The target is a dinitrogenase iron-molybdenum cofactor biosynthesis protein from Euryarchaeota, or possibly one domain of it. The site is a mostly helical surface, where small and nonpolar side chains lie among charged and polar ones.

The target sequence is: MKICIPAKGPDSGDLVDERFGRAPYYLIHDTETGETRSYKNPAAEAMGGVGPRAAQFLLDHDVNILVAARVGGNALEALKAGGITILLSEETGGTVREAITAASGGRLREQ

We start from this 76-residue minibinder: MIISAYLYEDDEWKLIEKLKVVSEEDIKKVMKEFLKTAQPKYEGEENKPSSREVYKANDVIYYARIGKRLAKFKIN

A model of the two together, with the target as the first chain:
Amino acid sequence: MKICIPAKGPDSGDLVDERFGRAPYYLIHDTETGETRSYKNPAAEAMGGVGPRAAQFLLDHDVNILVAARVGGNALEALKAGGITILLSEETGGTVREAITAASGGRLREQ
Amino acid sequence: MIISAYLYEDDEWKLIEKLKVVSEEDIKKVMKEFLKTAQPKYEGEENKPSSREVYKANDVIYYARIGKRLAKFKIN
């Protein structure tokens, strides 16, 4: 199972970015291997179509779960079409590592 | 009316089909039938099940998925 955490920096110790579509980084954690990989978000500086572009990136990386603030509009429906579950980040300012632990532990609410 | 079907490829929405619909009540039916027939033509990934579900974003845009690619229907 792969969990995506939008982040302000490339490391697990960096802060979660609650912006889904324009976060500068996505960290993708594989719960089966324990590996976390960092990617620059290709949608962060896109002129438009940010929601679908970001959703397609997650699909390309086999992401099952996105941890983010509540998502609406076109982004929400694109993520639904992608079959991606959204877990709500209840905290502002936490680290990616903390978000991974919370999501893996079943402590986050589903949108 | 005409429904334009797009597939998300290479960071763009690529038009792949135009669908003619006689009645507004048949819009989703036509979209779902297209998805049923489109999967073999555009199938690339076998590790994600196909889906005939459509997700209404607004009055003119619906999202769907063909394999591991996002799809979009636009009502004109």

One helical stretch of the target contributes Pro52, Arg53, Ala55, Gln56, Leu59 and Asp60, with Asp62 in a loop beyond it. Another contributes Asn74, Glu77, Ala78, Lys80, Ala81 and Gly82, followed by the loop residue Gly83. The binder meets them with its strands and loops. Every structure and effect I describe is computed, and none has been confirmed by experiment.

We begin with Leu70Trp, on the binder's fifth strand, which is predicted to destabilize the complex severely. Leu70 nestles among the target's Pro52, Ala55, Gln56, Leu59 and Ala78, and its backbone hydrogen-bonds to Gln56. With tryptophan, the binder can no longer be placed reliably. The likely reason is that a space suited to leucine cannot hold a rigid double ring.

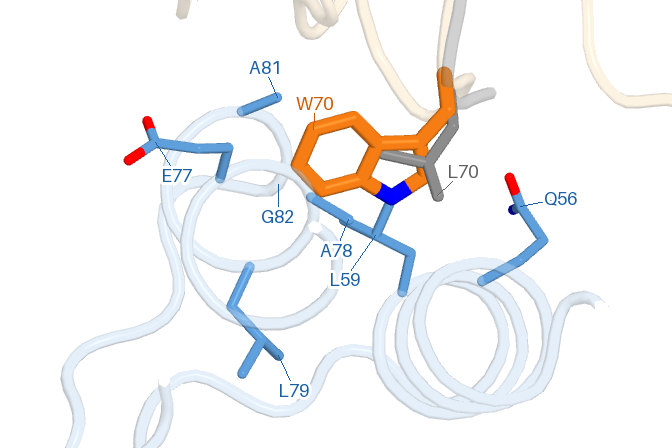
Leu70Trp is laid onto the earlier pose near the target's Gln56, Leu59 and Ala78, with the old side chain gray, the new one orange and target residues blue. Each close-up shows one of several predicted models, with close polar atoms joined by dashes; the discussion ignores those that don't recur across predictions.

Round two tries Tyr8Lys on the first strand, and computed binding goes down sharply. The tyrosine rests against the target's Arg53 and Gln56, whereas the lysine variant finds no dependable binding position. Trading a broad ring for a positive charge beside an arginine plausibly costs packing and adds repulsion.

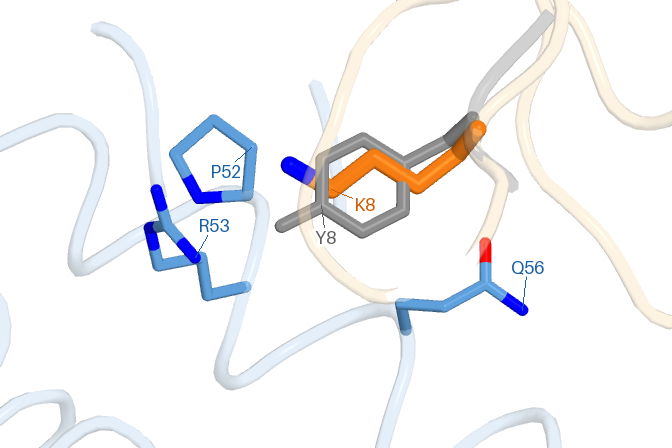
Tyr8Lys is shown with the target's Pro52, Arg53 and Gln56.

Round three combines Trp13Leu, Lys56Arg, Tyr63Thr and Arg69Leu, a set strongly disfavored by the calculation. Beforehand, Trp13 touches the target's Pro52, Tyr63 covers Pro52, Asn74, Glu77 and Ala78, and Arg69 forms a salt bridge with Asp60. The binder's Lys56 only grazes Glu77. Afterward, the docking is uncertain. Losing two aromatic rings and a charge pair could explain this, but we cannot single out one substitution.

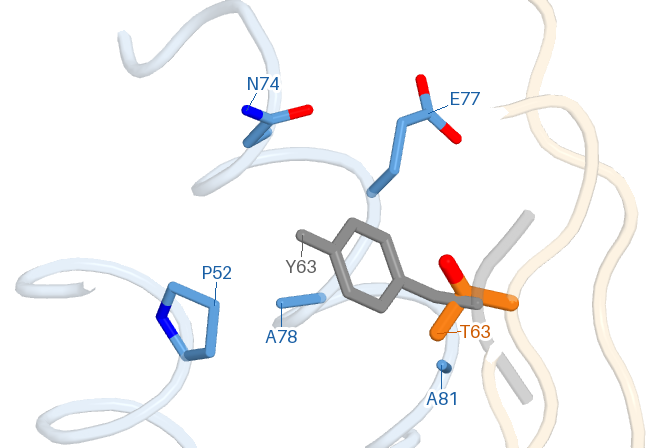
Tyr63Thr is laid onto the earlier pose beside the target's Pro52, Asn74, Glu77 and Ala78.

Next comes Ala64Gly, on the fourth strand, which is predicted to strengthen binding. Alanine and glycine both merely brush the target's Ala81, so the contacts do not explain the gain. A more flexible backbone might let the neighboring Tyr63 and Arg65 settle differently, though that is conjecture. We carry Gly64 forward in the best design so far.

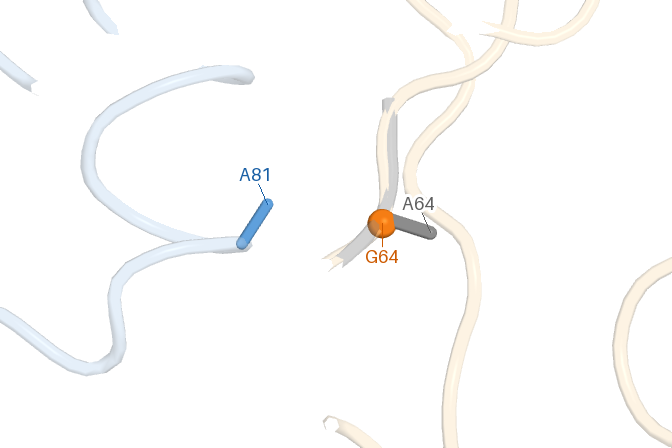
Ala64Gly is shown next to the target's Ala81.

With Lys56His on the binder's third strand, round five sees computed binding go down. Either side chain has only marginal contact with the target's Glu77. Histidine is shorter and mostly uncharged, so it may give up some longer-range attraction to that glutamate. We keep the lysine.

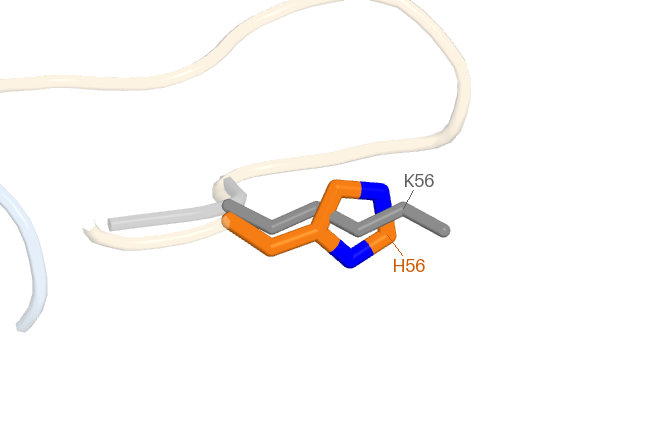
Lys56His is shown with no target residue near enough to draw.

In round six, Arg65Phe is predicted to weaken binding greatly. Arg65, on the fourth strand, lies along the target's Leu59, Ala81 and Gly82 and hydrogen-bonds to the backbone of Ala81. The phenylalanine variant has no trustworthy arrangement on the target. Although these neighbors are nonpolar, a phenyl ring cannot donate that hydrogen bond, which may be the problem.

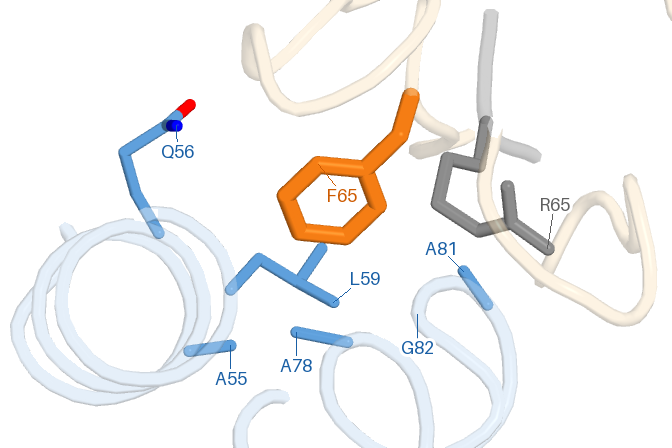
Arg65Phe is shown among target residues including Leu59, Ala81 and Gly82.

Round seven tries Arg65Trp at the same position, and the calculation strongly disfavors it. Again, arginine's packing and hydrogen bond give way to an unresolved docking. Tryptophan does have a hydrogen-bond donor, but it is fixed in a bulky ring. Together, the two rounds suggest that this spot needs a slender, flexible chain with a polar tip.

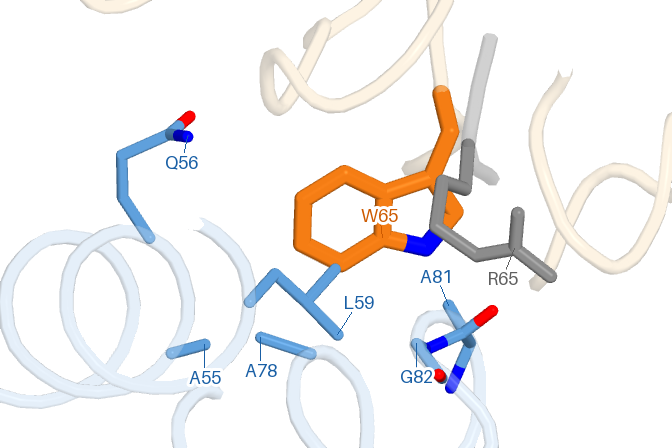
Arg65Trp is shown with the target's Leu59, Ala81, Gly82 and nearby residues.

Round eight, Lys74Glu on the binder's fifth strand, leaves computed binding essentially unchanged. Neither residue makes lasting contact with the target, which probably explains why even a charge reversal passes unnoticed. It is not carried forward.

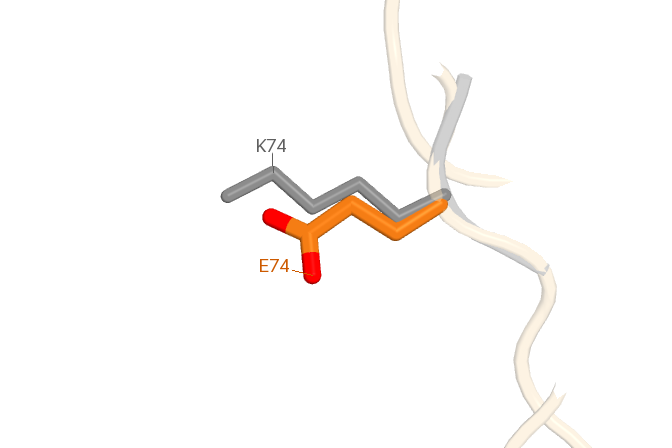
Lys74Glu is shown with no target residue in drawing range.

Round nine brings Gln39Ser, Glu45Asp, Glu46Ser and Tyr63Phe, which together are predicted to stabilize the complex. The first three, in the binder's helix and a loop, stay clear of the target before and after. In the best design so far, Tyr63 contacts the target's Asn74, Glu77 and Ala78; phenylalanine keeps these and regains Pro52. Elsewhere, the binder's Lys48 comes to rest on Leu59, while Trp13 leaves Pro52 and Asp11 loses its packing against Arg53.

A ring without the hydroxyl may sit more comfortably against proline and alanine, but the gain belongs to the whole set. All four substitutions join Gly64 in the best design so far.

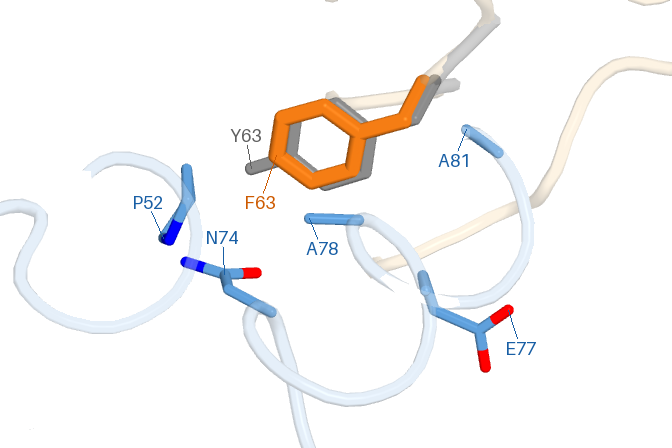
Tyr63Phe is shown against the target's Pro52, Asn74, Glu77 and Ala78.

In round ten, Tyr8Phe is predicted to neither strengthen nor weaken binding appreciably. Tyr8 at this stage lies against the target's Gln56. Phenylalanine also reaches Arg53, and the binder's Asp11 gains a backbone hydrogen bond to that arginine. The hydroxyl seems dispensable, but the added contacts bring no clear benefit, so tyrosine stays.

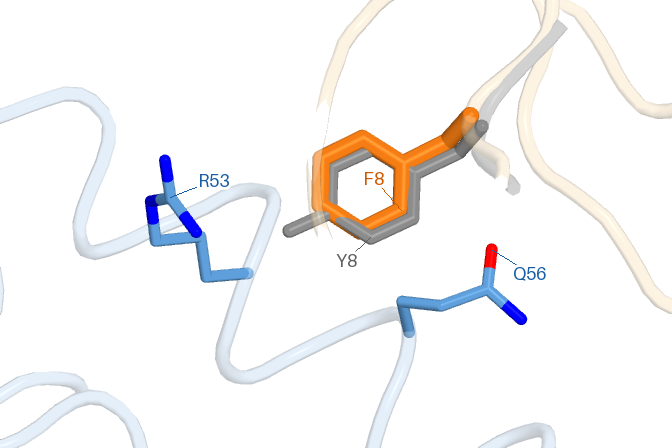
Tyr8Phe is shown beside the target's Arg53 and Gln56.

Round eleven makes Lys48Gln, Tyr55His, Phe63Met and Arg65Lys, and computed binding drops steeply. Gln48 lets go of the target's Leu59, and His55 loses the tyrosine's hold on Glu77, Lys80 and Ala81. Met63 keeps Glu77 and Ala78 but not Pro52 or Asn74. Lys65 retains only Gly82, without the hydrogen bond to Ala81.

The binder's Ala57 also leaves Glu77, while Tyr8 and Trp13 pick up Pro52 and Asp11 leans on Arg53. The loss probably reflects this broad thinning of the interface, and we cannot apportion it among the substitutions.

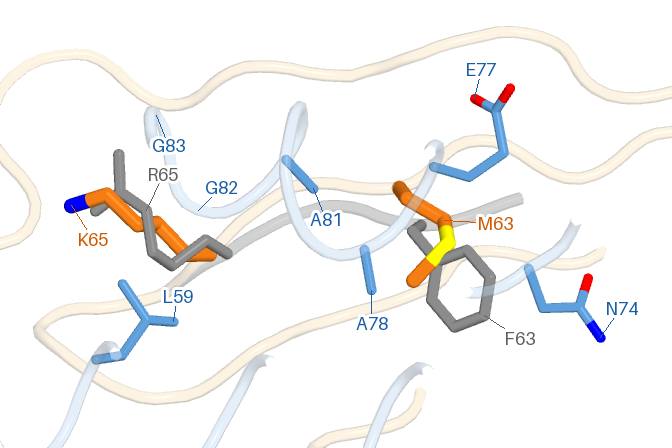
Phe63Met and Arg65Lys are shown with target residues including Leu59, Glu77, Ala78 and Gly82.

For round twelve we have Tyr8Met, Asp11Gly, Tyr55Trp and Ala57Arg, and the calculation is about indifferent to them. Met8 extends from the target's Gln56 to Pro52 and Arg53. Gly11 replaces a salt bridge to Arg53 with a backbone hydrogen bond, and the binder's Glu12 takes over the charge pairing. Trp55 covers the same residues as the tyrosine did. Arg57 keeps alanine's contacts with Asn74 and Glu77, adds Gly73 and hydrogen-bonds to Asn74.

Meanwhile Trp13 returns to Pro52, but Lys48 loses Leu59 and Phe63 loses Ala78. Gains and losses may simply cancel, and we keep none of these substitutions.

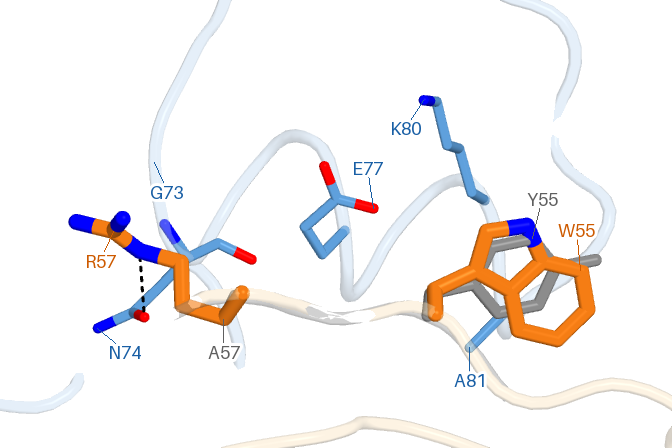
Tyr55Trp and Ala57Arg are shown with the target's Gly73, Asn74, Glu77, Lys80 and Ala81.

Round thirteen applies Tyr55Glu, Arg65Glu, Lys68Glu and Leu70Met, and the complex is predicted to be far less stable. Tyr55, Arg65 and Leu70 all converge on the target's Ala81. Lys68, in a loop, touches Asp60, pairs with Asp62 and hydrogen-bonds through its backbone to Gln56. The variant cannot be positioned with any certainty. New negative charges near the target's Glu77, Asp60 and Asp62 could well be repelled, although the change in shape at Leu70 may also contribute.

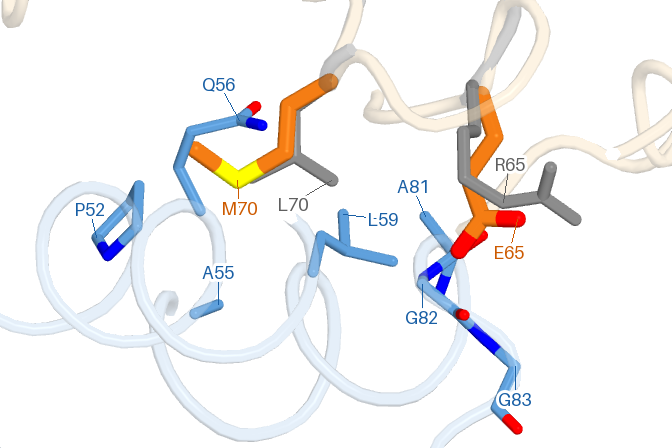
Leu70Met and Arg65Glu are laid onto the earlier pose near the target's Pro52, Gln56, Leu59 and Ala81.

In round fourteen, Tyr8Asn, Phe63Leu, Lys68Asn and Arg69Leu are together predicted to weaken binding drastically. They remove the ring on the target's Gln56, the ring spanning Pro52 to Ala78, and the charge that pairs with Asp62. Arg69 by now only skims Gln56. No reliable complex emerges, so lost aromatic surface and the lost salt bridge remain joint suspects.

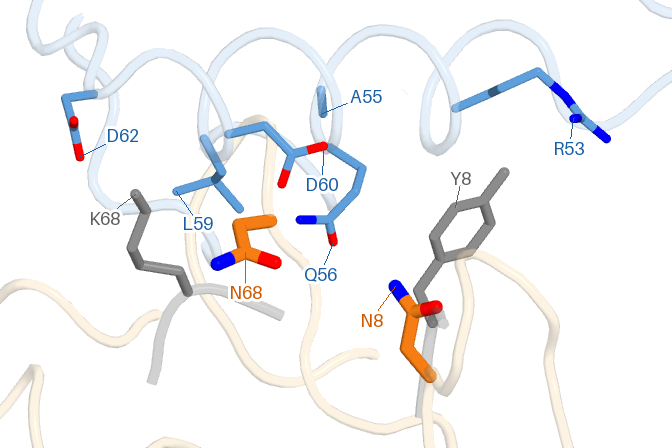
Lys68Asn and Tyr8Asn are laid onto the earlier pose by the target's Arg53, Gln56, Asp60 and Asp62.

Round fifteen changes one loop residue, Lys48Thr, and is heavily disfavored by the calculation. Lysine reaches the target's Leu59 and the shorter threonine does not, though the binder's Trp13 gains Pro52 and Arg69 gains Gln56. Reach may matter here. Yet the Leu59 contact also vanishes in round twelve with no net penalty, so it does not fully explain a loss this large.

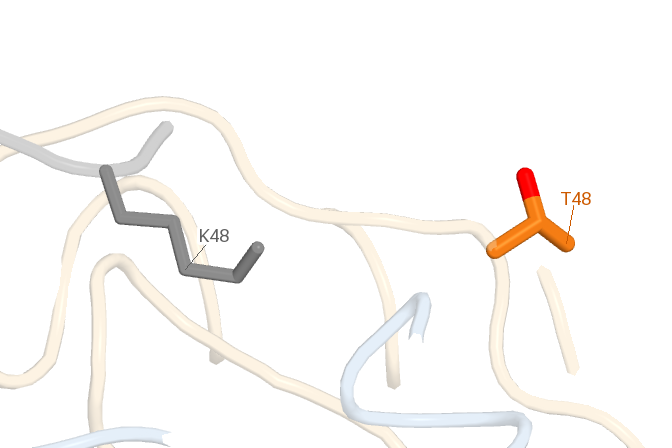
Lys48Thr is shown with the old binder laid onto the new pose and no target residue close enough to draw.

With Asn58Ser on the third strand, computed binding holds about steady in round sixteen. Asparagine has a faint contact with the target's Asn74, and serine has no consistent one. That contact apparently contributes little, and the best design so far stands.

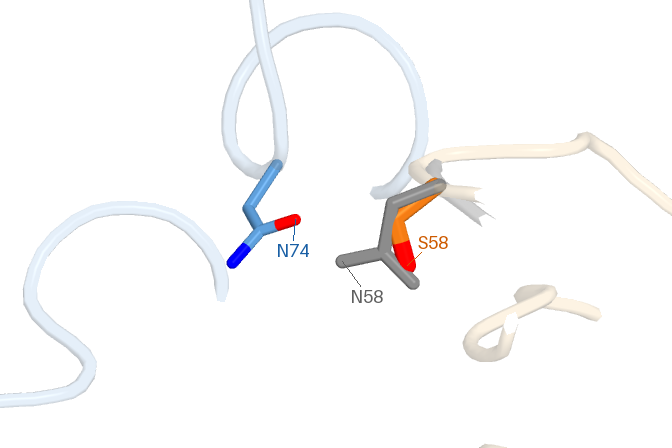
Asn58Ser is shown near the target's Asn74.

Round seventeen tries the loop substitution Ser51Leu, which is predicted to destabilize the complex. Serine scarcely reaches the target's Ala81, while leucine presses against it, so the closer contact does not pay. Perhaps leucine crowds a spot already served by the binder's Tyr55, Arg65 and Leu70, or the loop prefers a small polar residue.

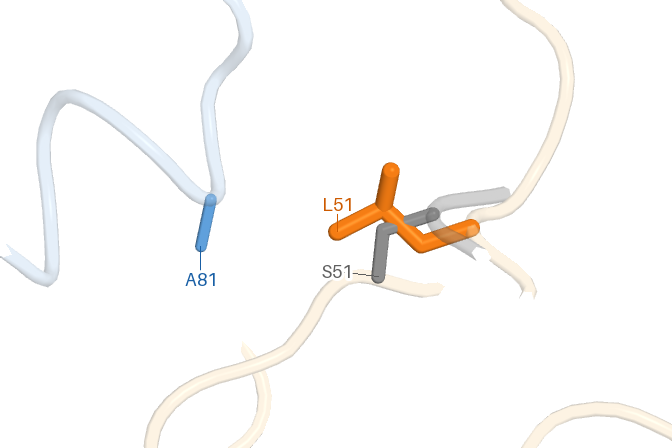
Ser51Leu is shown beside the target's Ala81.

Round eighteen tests the binder's Lys56Arg alone, and computed binding hardly moves. Arginine, like lysine, only grazes the target's Glu77. Set beside the histidine result, this suggests that a long, positive side chain is what suits the position. It also makes this substitution an unlikely cause of the loss in round three. Lysine stays.

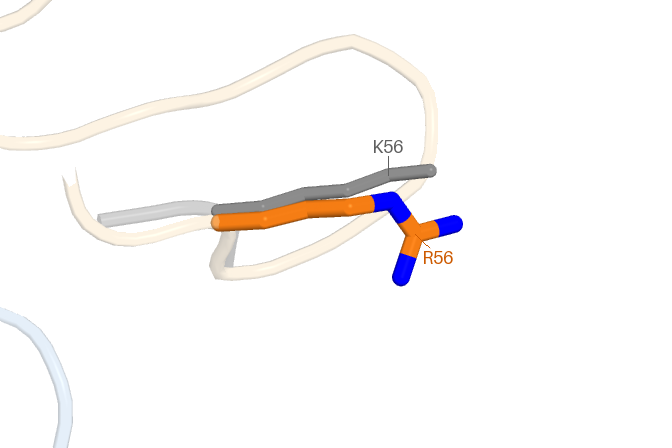
Lys56Arg is shown with no target residue near enough to include.

The best design overall is therefore the one from round nine, carrying Gln39Ser, Glu45Asp, Glu46Ser, Tyr63Phe and Ala64Gly. It is predicted to bind far more strongly than the starting design, and its interface is modelled with confidence.

Its sequence is: MIISAYLYEDDEWKLIEKLKVVSEEDIKKVMKEFLKTASPKYEGDSNKPSSREVYKANDVIYFGRIGKRLAKFKIN

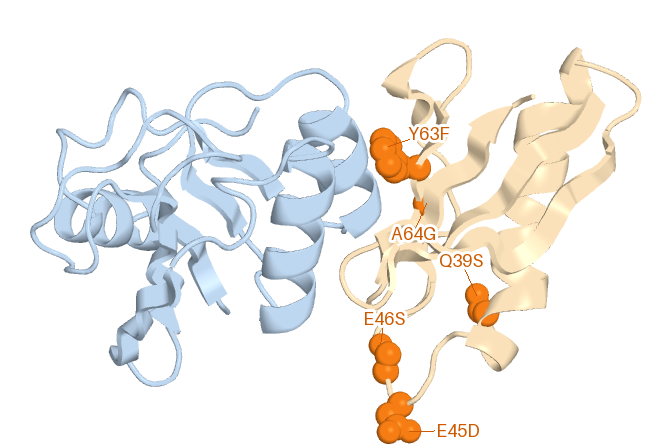
The whole final complex is shown with the target pale blue, the binder pale orange and the side chains that differ from the start as orange spheres.

So what does this target want from a binder? At the center, the predictions favor leucine at binder position 70, fitted among the target's Pro52, Ala55, Leu59, Ala78 and Ala81, and arginine at 65, reaching the backbone of Ala81. Beside them they favor glycine at 64 and aromatic rings at 63 and 55, over the target's helix around Glu77, although those rings are only ever changed in combination with other residues.

Around the rim, the predictions favor an uncharged ring at binder position 8, near the target's Arg53 and Gln56, with methionine tolerated in one combination. They favor lysine at 48, lysine or arginine at 56, and a small serine at 51. Lysine at 68 supplies a salt bridge to the target's Asp62, but is never tested alone.

By the same calculations, we should avoid tryptophan at 70, aromatic rings at 65, lysine at 8, threonine at 48, histidine at 56, leucine at 51, and probably negative charges facing the target's acidic residues. Added contacts alone do not earn a better prediction here; each side chain seems to need the size and charge that suit its place.